# A nanobody against SpiA, one mutant at a time

A tryptophan sits in the N-terminal loop of SpiA, the sakacin P immunity protein of Lactobacillaceae. Together with the nearby helices, it forms the site for the nanobody studied here. Every structure and binding outcome below is a computational prediction, not a measurement.

Target sequence: MKWYSGGSERSEQAIITIKALLTDLQDASKGPALQTVLTTYQAELESKKASVPLILSRLNLAIANALQEDGLTLSAAQSEQVKAITALSNIRYGY

Starting nanobody: QVQLVESGGGLVQAGGSLRLSCAASGIVDRIASVAWYRQDPGKQRALVARILVFGGIFYDDSVKGRFTISRDNAKNTVHLQMNSLKPEDTAVYYCNALLKYSTDQYWGQGTQVTVSS

Predicted starting complex, target first:
């Protein structure tokens, strides 16, 4: 038996990391604006209709705004998951 | 469906070590995330550590440097190595799995960790 072996692409990594963060936020009933942003952008990434780097760039700004709106202090693990999402928008193509 | 079975909990003296295991069975090829949560009496479960299918690993600050999450793909098992244990680490520890193509999540029954001073 093997674990799922995919998920190396930028959009798949973003989707999986968003799902993990959403699950933790929903279980704790915290961060309503952040949850909305994450849900919206997960759906946009899954649609595959727009440029992934553009979606991720918009997501990074939306996360920052949502954190301010919620007044939310993330745990260390949650903060690292947000940083992992943000880092995906900074990957340079082929260089 | 996925079933999760935790093992490795128990009583240990402060400064000691335990190794928790989460064995997964069923449709495990769709697992995208495995995590360990802890639950204190009267509180909601809190994330301790998470490993993502593509290798991303995340820790709560209180366990960073002391706990290590890892996976054994051959055995479909995720481990939490717990070193330098403190009385504050006493809790019920739960394994959680998320699937790639579903909103479903799966939980084990939990394993008690008790750290005596």
């Amino acid at each position: 038996m093997k674990w799922y072996s995919g998920g190396s692409e930028r959009s798949e990594q973003a989707i999986i990391t968003i799902k993990a963060l959403l699950t933790d936020l929903q279980d704790a009933s915290k961060g309503p604006a952040l949850q909305t942003v994450l849900t919206t952008y997960q759906a946009e990434l899954e649609s595959k209709k727009a440029s992934v780097p553009l979606i991720l760039s918009r997501l990074n700004l939306a996360i920052a705004n949502a954190l301010q709106e919620d007044g939310l202090t993330l745990s260390a693990a949650q903060s690292e998951q947000v940083k992992a999402i943000t880092a995906l928008s900074n990957i340079r193509y082929g260089y | 469906q996925v079933q999760l079975v935790e093992s490795g909990g128990g009583l240990v003296q402060a400064g000691g070590s335990l190794r928790l295991s989460c064995a997964a069975s069923g449709i495990v090829d769709r697992i995208a995330s495995v995590a360990w949560y802890r639950q204190d009496p009267g509180k909601q479960r809190a994330l301790v550590a998470r490993i993502l299918v593509f290798g991303g690993i995340f820790y709560d600050d209180s366990v960073k440097g002391r706990f290590t999450i890892s996976r054994d793909n051959a055995k479909n098992t995720v481990h939490l190595q717990m070193n330098s244990l403190k009385p504050e680490d006493t809790a019920v520890y739960y394994c959680n799995a998320l699937l790639k193509y579903s909103t479903d999540q799966y939980w084990g029954q939990g394993t008690q960790v008790t750290v005596s001073s």

Numbering runs sequentially along each chain and follows no antibody scheme. In the starting model, CDR1 and framework residues surround SpiA Trp3, CDR2 lies across the helices bearing SpiA Ala20 and Gln81, and CDR3 meets SpiA Lys19. Each mutant carries swaps in the nanobody and is compared with the template, the best design so far.

## Across the binding loops

What does Arg50Trp do in CDR2? It is predicted to diminish binding greatly. Arg50 rests against SpiA Ala20 and hydrogen-bonds to SpiA Gln81, whereas the mutant has no reliable placement. A rigid indole probably cannot stand in for a flexible chain with a charged tip.

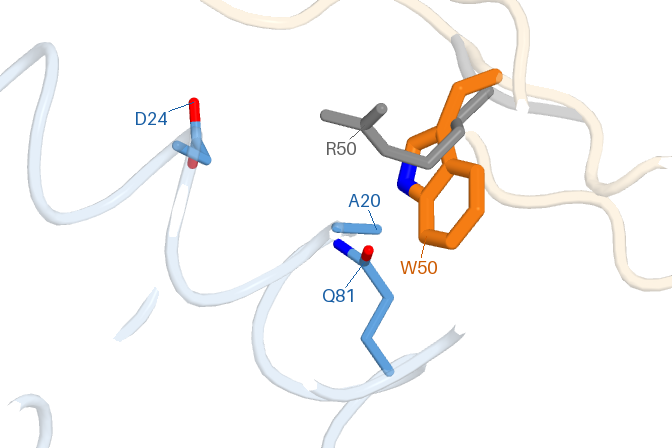
Arg50Trp laid onto the template's pose, with the old side chain gray, the new one orange, and SpiA Ala20, Asp24 and Gln81 blue. Here and below, any dashes link polar atoms that lie close in one sampled model; some don't hold up in repeat predictions, and the text doesn't count them.

How does Val34Met + Lys100Asp, in CDR1 and CDR3, fare? The pair is predicted to be deleterious. Met34 loses valine's contact with SpiA Trp3. Asp100 keeps the backbone hydrogen bond to SpiA Lys19 but gives up lysine's packing on SpiA Tyr4 and its salt bridge to SpiA Glu12. Either swap could be responsible.

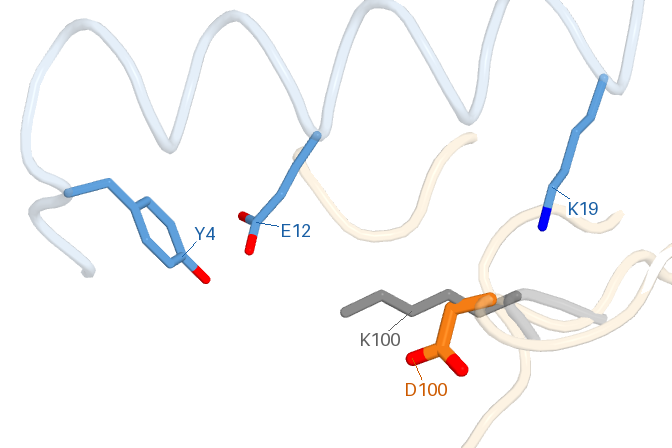
Lys100Asp beside SpiA Tyr4, Glu12 and Lys19.

What follows from Ser102Asp + Gln105Arg in CDR3? This mutant is predicted to boost binding and becomes the template. Asp102 retains serine's backbone hydrogen bond to SpiA Lys19, and Arg105 packs against SpiA Thr23, which glutamine only grazes. Arginine's reach may help, though the swaps are not separated here.

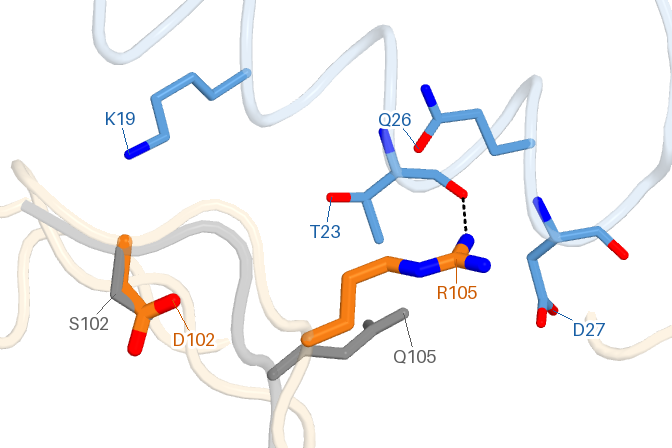
Ser102Asp + Gln105Arg with SpiA Lys19, Thr23, Gln26 and Asp27.

## CDR2 and its neighbors

How does CDR2 respond to Leu52Arg + Phe54Leu? The swaps are predicted to be strongly deleterious. In the template, Leu52 skims SpiA Ile16 and Thr17, and Phe54 lies against SpiA Gln13 and Ile16. The mutant cannot be placed confidently, perhaps because added charge or a missing ring suits this partly nonpolar patch poorly.

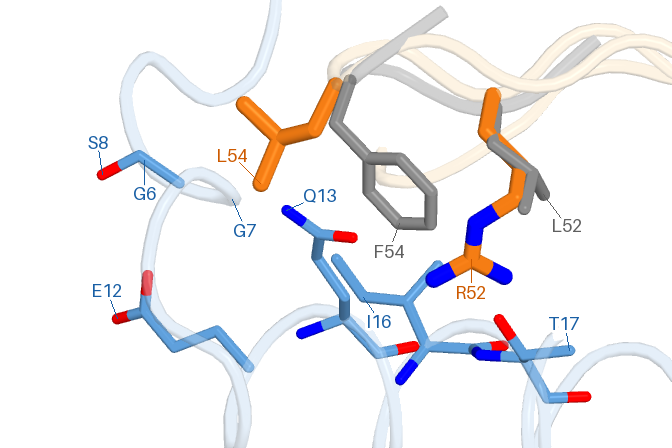
Leu52Arg + Phe54Leu laid onto the template's pose near SpiA Gln13, Ile16 and Thr17.

What happens with the branched, nonpolar side chain of Arg50Ile? It is predicted to diminish binding sharply. Arginine's packing on SpiA Ala20 gives way to an uncertain pose, suggesting that hydrophobicity alone is insufficient here.

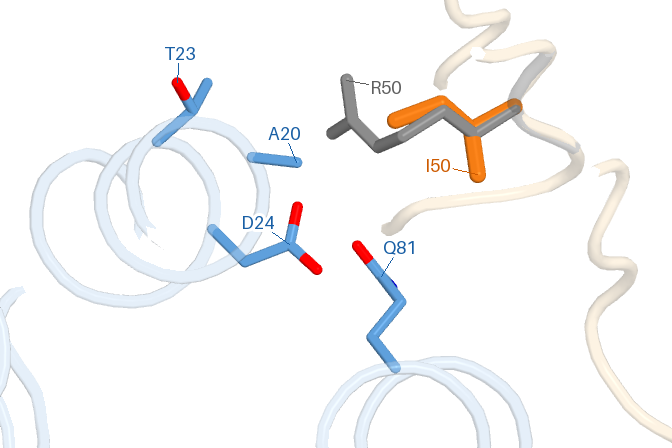
Arg50Ile laid onto the template's pose near SpiA Ala20, Asp24 and Gln81.

What is the effect of Val34Pro + Phe58Leu, in CDR1 and CDR2? It is predicted to be deleterious. Pro34 lets go of SpiA Trp3, and Leu58 keeps SpiA Glu80 and Gln81 but trades SpiA Ala84 for Ala77. The nanobody shifts, and CDR1 loses its backbone hydrogen bonds to SpiA Tyr4. Proline may distort the strand, but either swap could contribute.

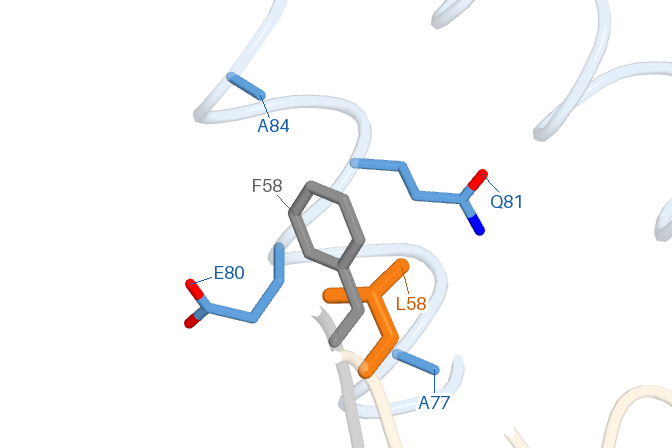
Phe58Leu among SpiA Ala77, Glu80, Gln81 and Ala84.

How about Phe58Lys + Leu98Ser, in CDR2 and CDR3? This pair is predicted to diminish binding greatly. In a shifted pose, Lys58 leaves phenylalanine's patch for SpiA Ala77 and a salt bridge with SpiA Asp24. Ser98 loses leucine's packing on SpiA Lys19, Ala20 and Thr23. The new charge pair apparently cannot make up for the lost contacts.

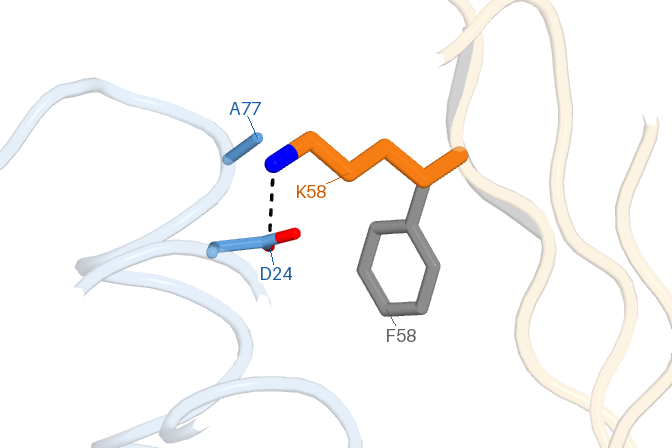
Phe58Lys near SpiA Asp24 and Ala77, with the template laid onto the mutant's pose.

What comes of Ala32Ile + Arg50Thr, in CDR1 and CDR2? The mutant is predicted to be highly deleterious. The template sets Ala32 against SpiA Ile16 and Arg50 against SpiA Ala20, but the mutant finds no dependable pose. Losing arginine could explain this alone, so the effect of Ile32 stays unknown.

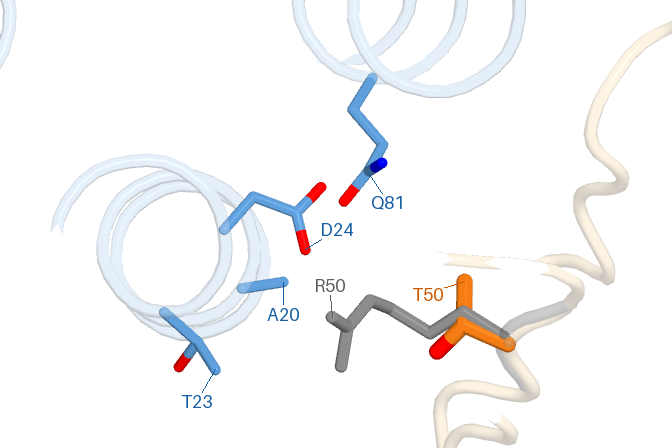
Arg50Thr laid onto the template's pose near SpiA Ala20, Thr23 and Asp24.

What does a small polar side chain do in Arg50Ser? It is predicted to diminish binding severely, and no convincing complex emerges. Serine is probably too short to reproduce arginine's contact with SpiA Ala20.

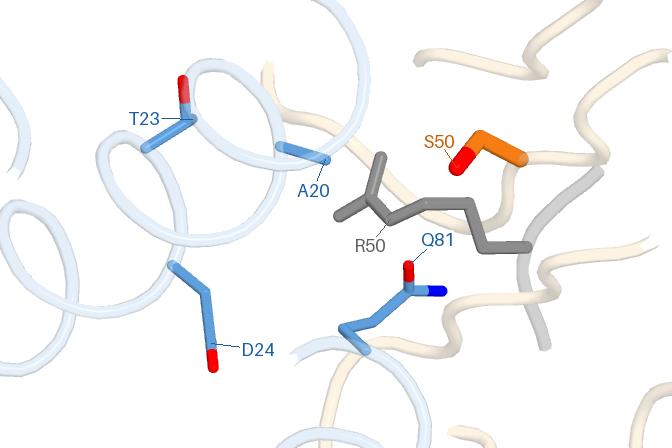
Arg50Ser with SpiA Ala20, Thr23, Asp24 and Gln81.

How does Arg30Lys + Phe58Leu, in CDR1 and CDR2, compare? It is predicted to be strongly deleterious. Either residue at position 30 only brushes SpiA Tyr4, while Leu58 keeps SpiA Gln81 but loses SpiA Glu80 and Ala84. The missing ring is a plausible cause, although no mutant changes Phe58 alone.

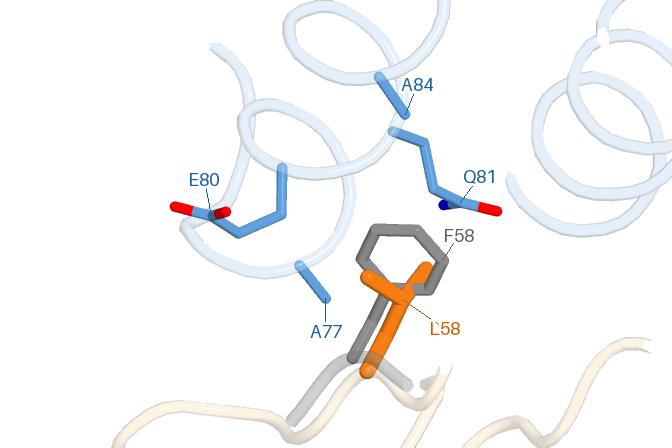
Phe58Leu beside SpiA Ala77, Glu80, Gln81 and Ala84.

What does enlarging a CDR2 ring with Tyr59Trp do? It is predicted to be neutral, so the template stays. Tyrosine grazes SpiA Ala77 and tryptophan grazes SpiA Ala76 and Ala77, consistent with a position at the rim.

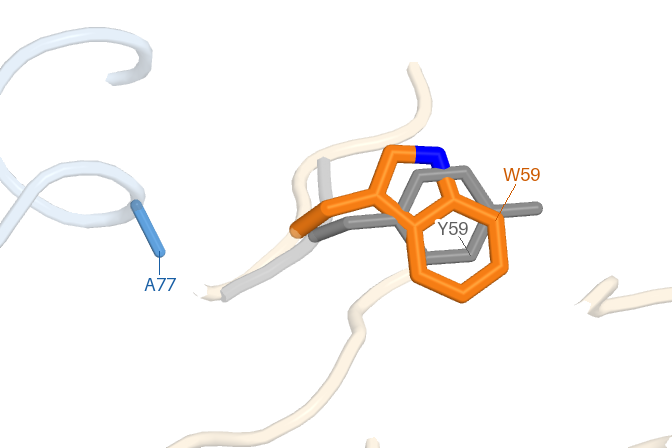
Tyr59Trp beside SpiA Ala77.

## CDR1 and the adjoining loops

What happens when Ser33Ala removes a CDR1 hydroxyl? The swap is predicted to be beneficial and joins the template. Serine has no lasting target contact, whereas alanine lightly touches SpiA Trp3. The nanobody's Ala24 and Ile31 gain packing on SpiA Met1, and its Arg30 on SpiA Tyr4, so the benefit may come from the loop resettling. The salt bridge from Lys100 to SpiA Glu12 disappears and thus seems dispensable.

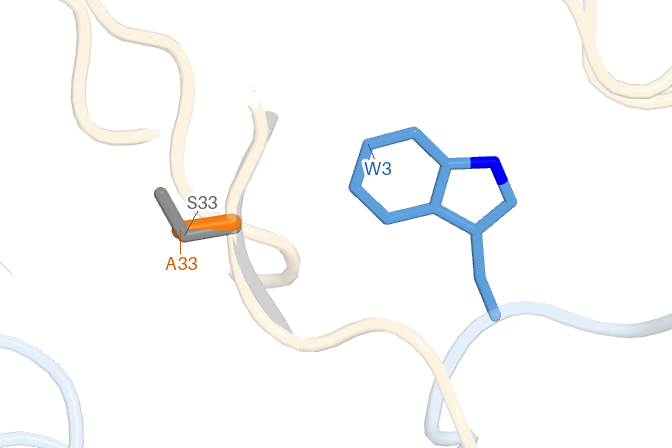
Ser33Ala beside SpiA Trp3.

How does Val34Tyr + Lys100Ile, in CDR1 and CDR3, perform? It is predicted to diminish binding greatly. Tyr34 loses the contact with SpiA Trp3, as methionine and proline do. Ile100 keeps the backbone bond to SpiA Lys19 but moves from SpiA Tyr4 and Ile16 to Glu12 and Ile15. Either swap may loosen the hold on the target's N-terminal loop.

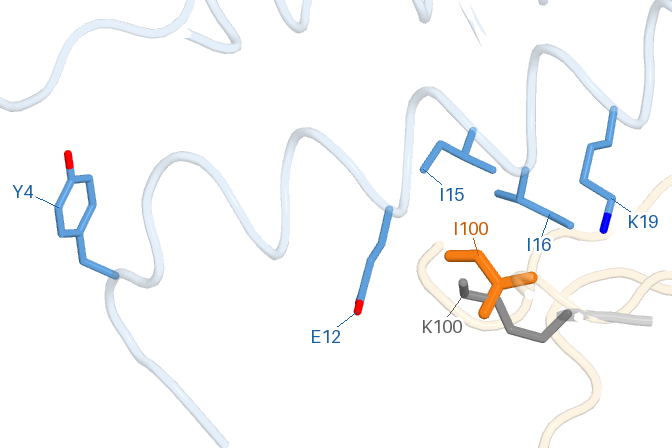
Lys100Ile among SpiA Tyr4, Glu12, Ile15, Ile16 and Lys19.

What results from Tyr59Phe + Tyr101Thr, in CDR2 and CDR3? The pair is predicted to be deleterious. Position 59 still skims SpiA Ala76 and Ala77, and position 101 still brushes SpiA Lys19, losing only a faint touch on SpiA Tyr4. These contacts do not explain the result.

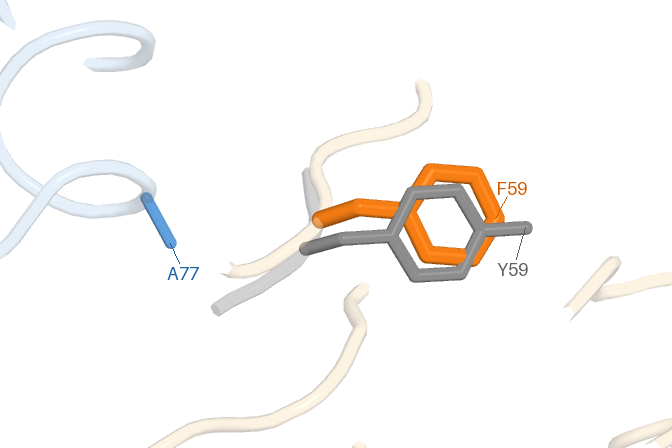
Tyr59Phe beside SpiA Ala77.

And Val53Ser + Thr103Asn, in the same loops? This pair is predicted to boost binding and is carried forward. Ser53 lies against SpiA Trp3 and Tyr4 as valine does. Asn103 hydrogen-bonds to SpiA Gln42, whereas threonine has no steady partner. The longer amide is a plausible source of the gain, but neither swap is tested alone.

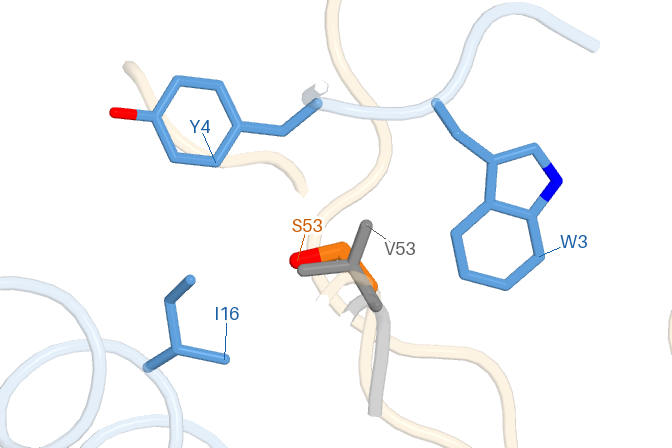
Val53Ser with SpiA Trp3, Tyr4 and Ile16.

Where does Asp29Trp + Arg50Gln, in CDR1 and CDR2, lead? It is predicted to be severely deleterious. In the template, Asp29 merely grazes SpiA Lys2, while Arg50 packs on SpiA Ala20 and hydrogen-bonds to that residue's backbone and to SpiA Gln81. The mutant lacks a reliable pose, like every other that replaces Arg50, so that swap is the likelier cause.

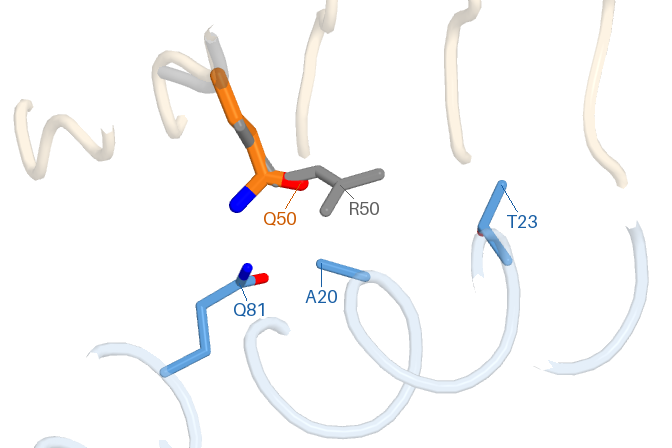
Arg50Gln laid onto the template's pose near SpiA Ala20, Thr23 and Gln81.

## CDR3 along the helix

What does restoring the starting residue with Arg105Gln do? It is predicted to diminish binding. Glutamine still rests on SpiA Thr23 but lacks arginine's hydrogen bonds to that residue and to the backbone of SpiA Lys19. This single swap isolates a contribution from Arg105, probably through its long reach and hydrogen-bond donors.

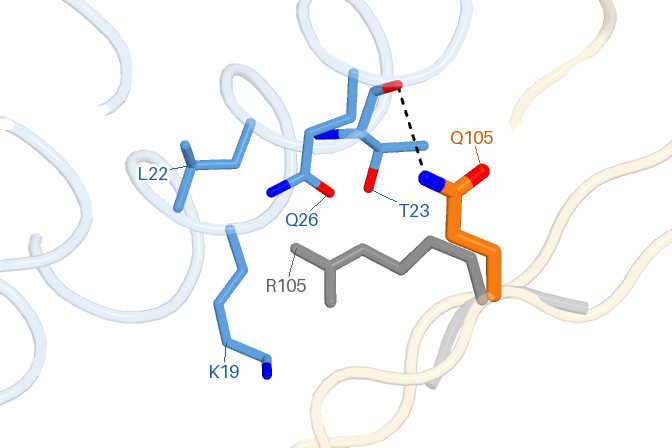
Arg105Gln with SpiA Lys19, Leu22, Thr23 and Gln26.

How does Tyr59Met + Lys100Met, in CDR2 and CDR3, turn out? It is predicted to be deleterious. Met59 stays peripheral. Met100 keeps the packing on SpiA Tyr4 and Ile16 and adds SpiA Ile15, but loses the backbone bond to SpiA Lys19. Nanobody Arg30 also releases SpiA Lys2 and Tyr4. The cost cannot be assigned to either swap.

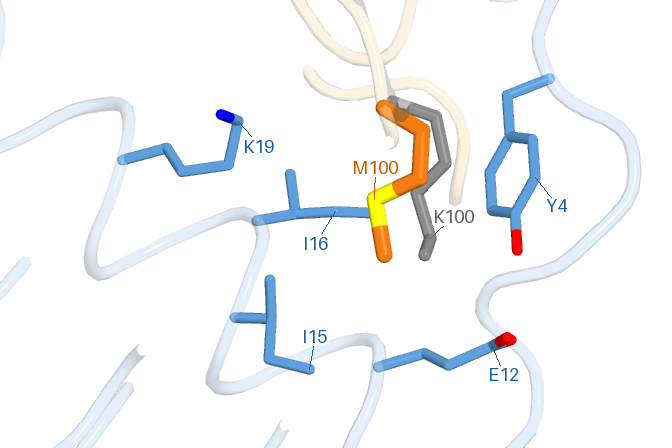
Lys100Met among SpiA Tyr4, Ile15, Ile16 and Lys19.

What does the extra methylene of Asn96Gln do at the base of CDR3? It is predicted to diminish binding. Both amides only brush SpiA Thr23, so local contacts offer no explanation. The effect may be indirect: despite gains elsewhere, nanobody Ala24 and Arg30 lose contacts with the target's N-terminal loop.

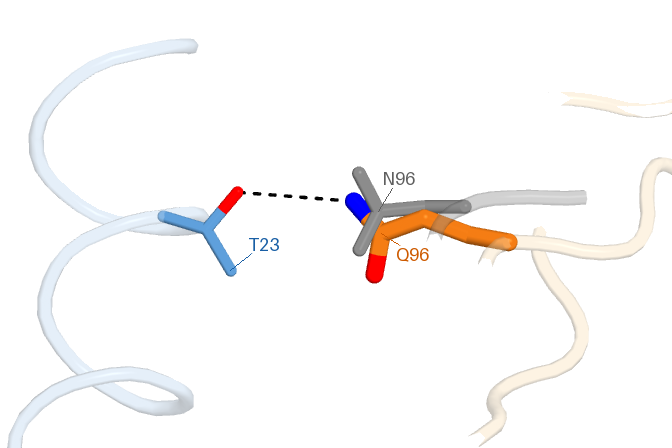
Asn96Gln beside SpiA Thr23.

## The whole interface

The best design carries Ser33Ala + Val53Ser + Ser102Asp + Thr103Asn + Gln105Arg. Together these swaps are predicted to boost binding greatly over the start, and the interface is modelled with confidence.

Final nanobody: QVQLVESGGGLVQAGGSLRLSCAASGIVDRIAAVAWYRQDPGKQRALVARILSFGGIFYDDSVKGRFTISRDNAKNTVHLQMNSLKPEDTAVYYCNALLKYDNDRYWGQGTQVTVSS

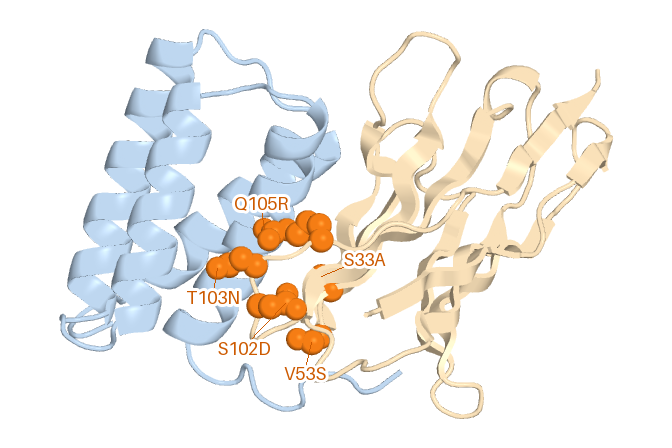
The final complex, with SpiA pale blue, the nanobody pale orange, and the side chains that differ from the start as orange spheres.

Against SpiA's helices, the predictions most clearly favor arginine at nanobody position 50, reaching SpiA Ala20 and Gln81. They also favor Arg105, hydrogen-bonded to SpiA Lys19 and Thr23. Paired swaps give more tentative support to aromatic Phe54 and Phe58, nonpolar Leu52 and Leu98, and an amide at position 103 facing SpiA Gln42.

Around SpiA Trp3 and Tyr4, the predictions favor a small, nonpolar Ala33 and, less certainly, a compact Val34 and a long Lys100, with the CDR1 backbone paired to the target's loop. They argue against replacing Arg50, removing the CDR2 phenylalanine rings, putting proline or a bulky residue at position 34, and trading broad packing for a lone salt bridge.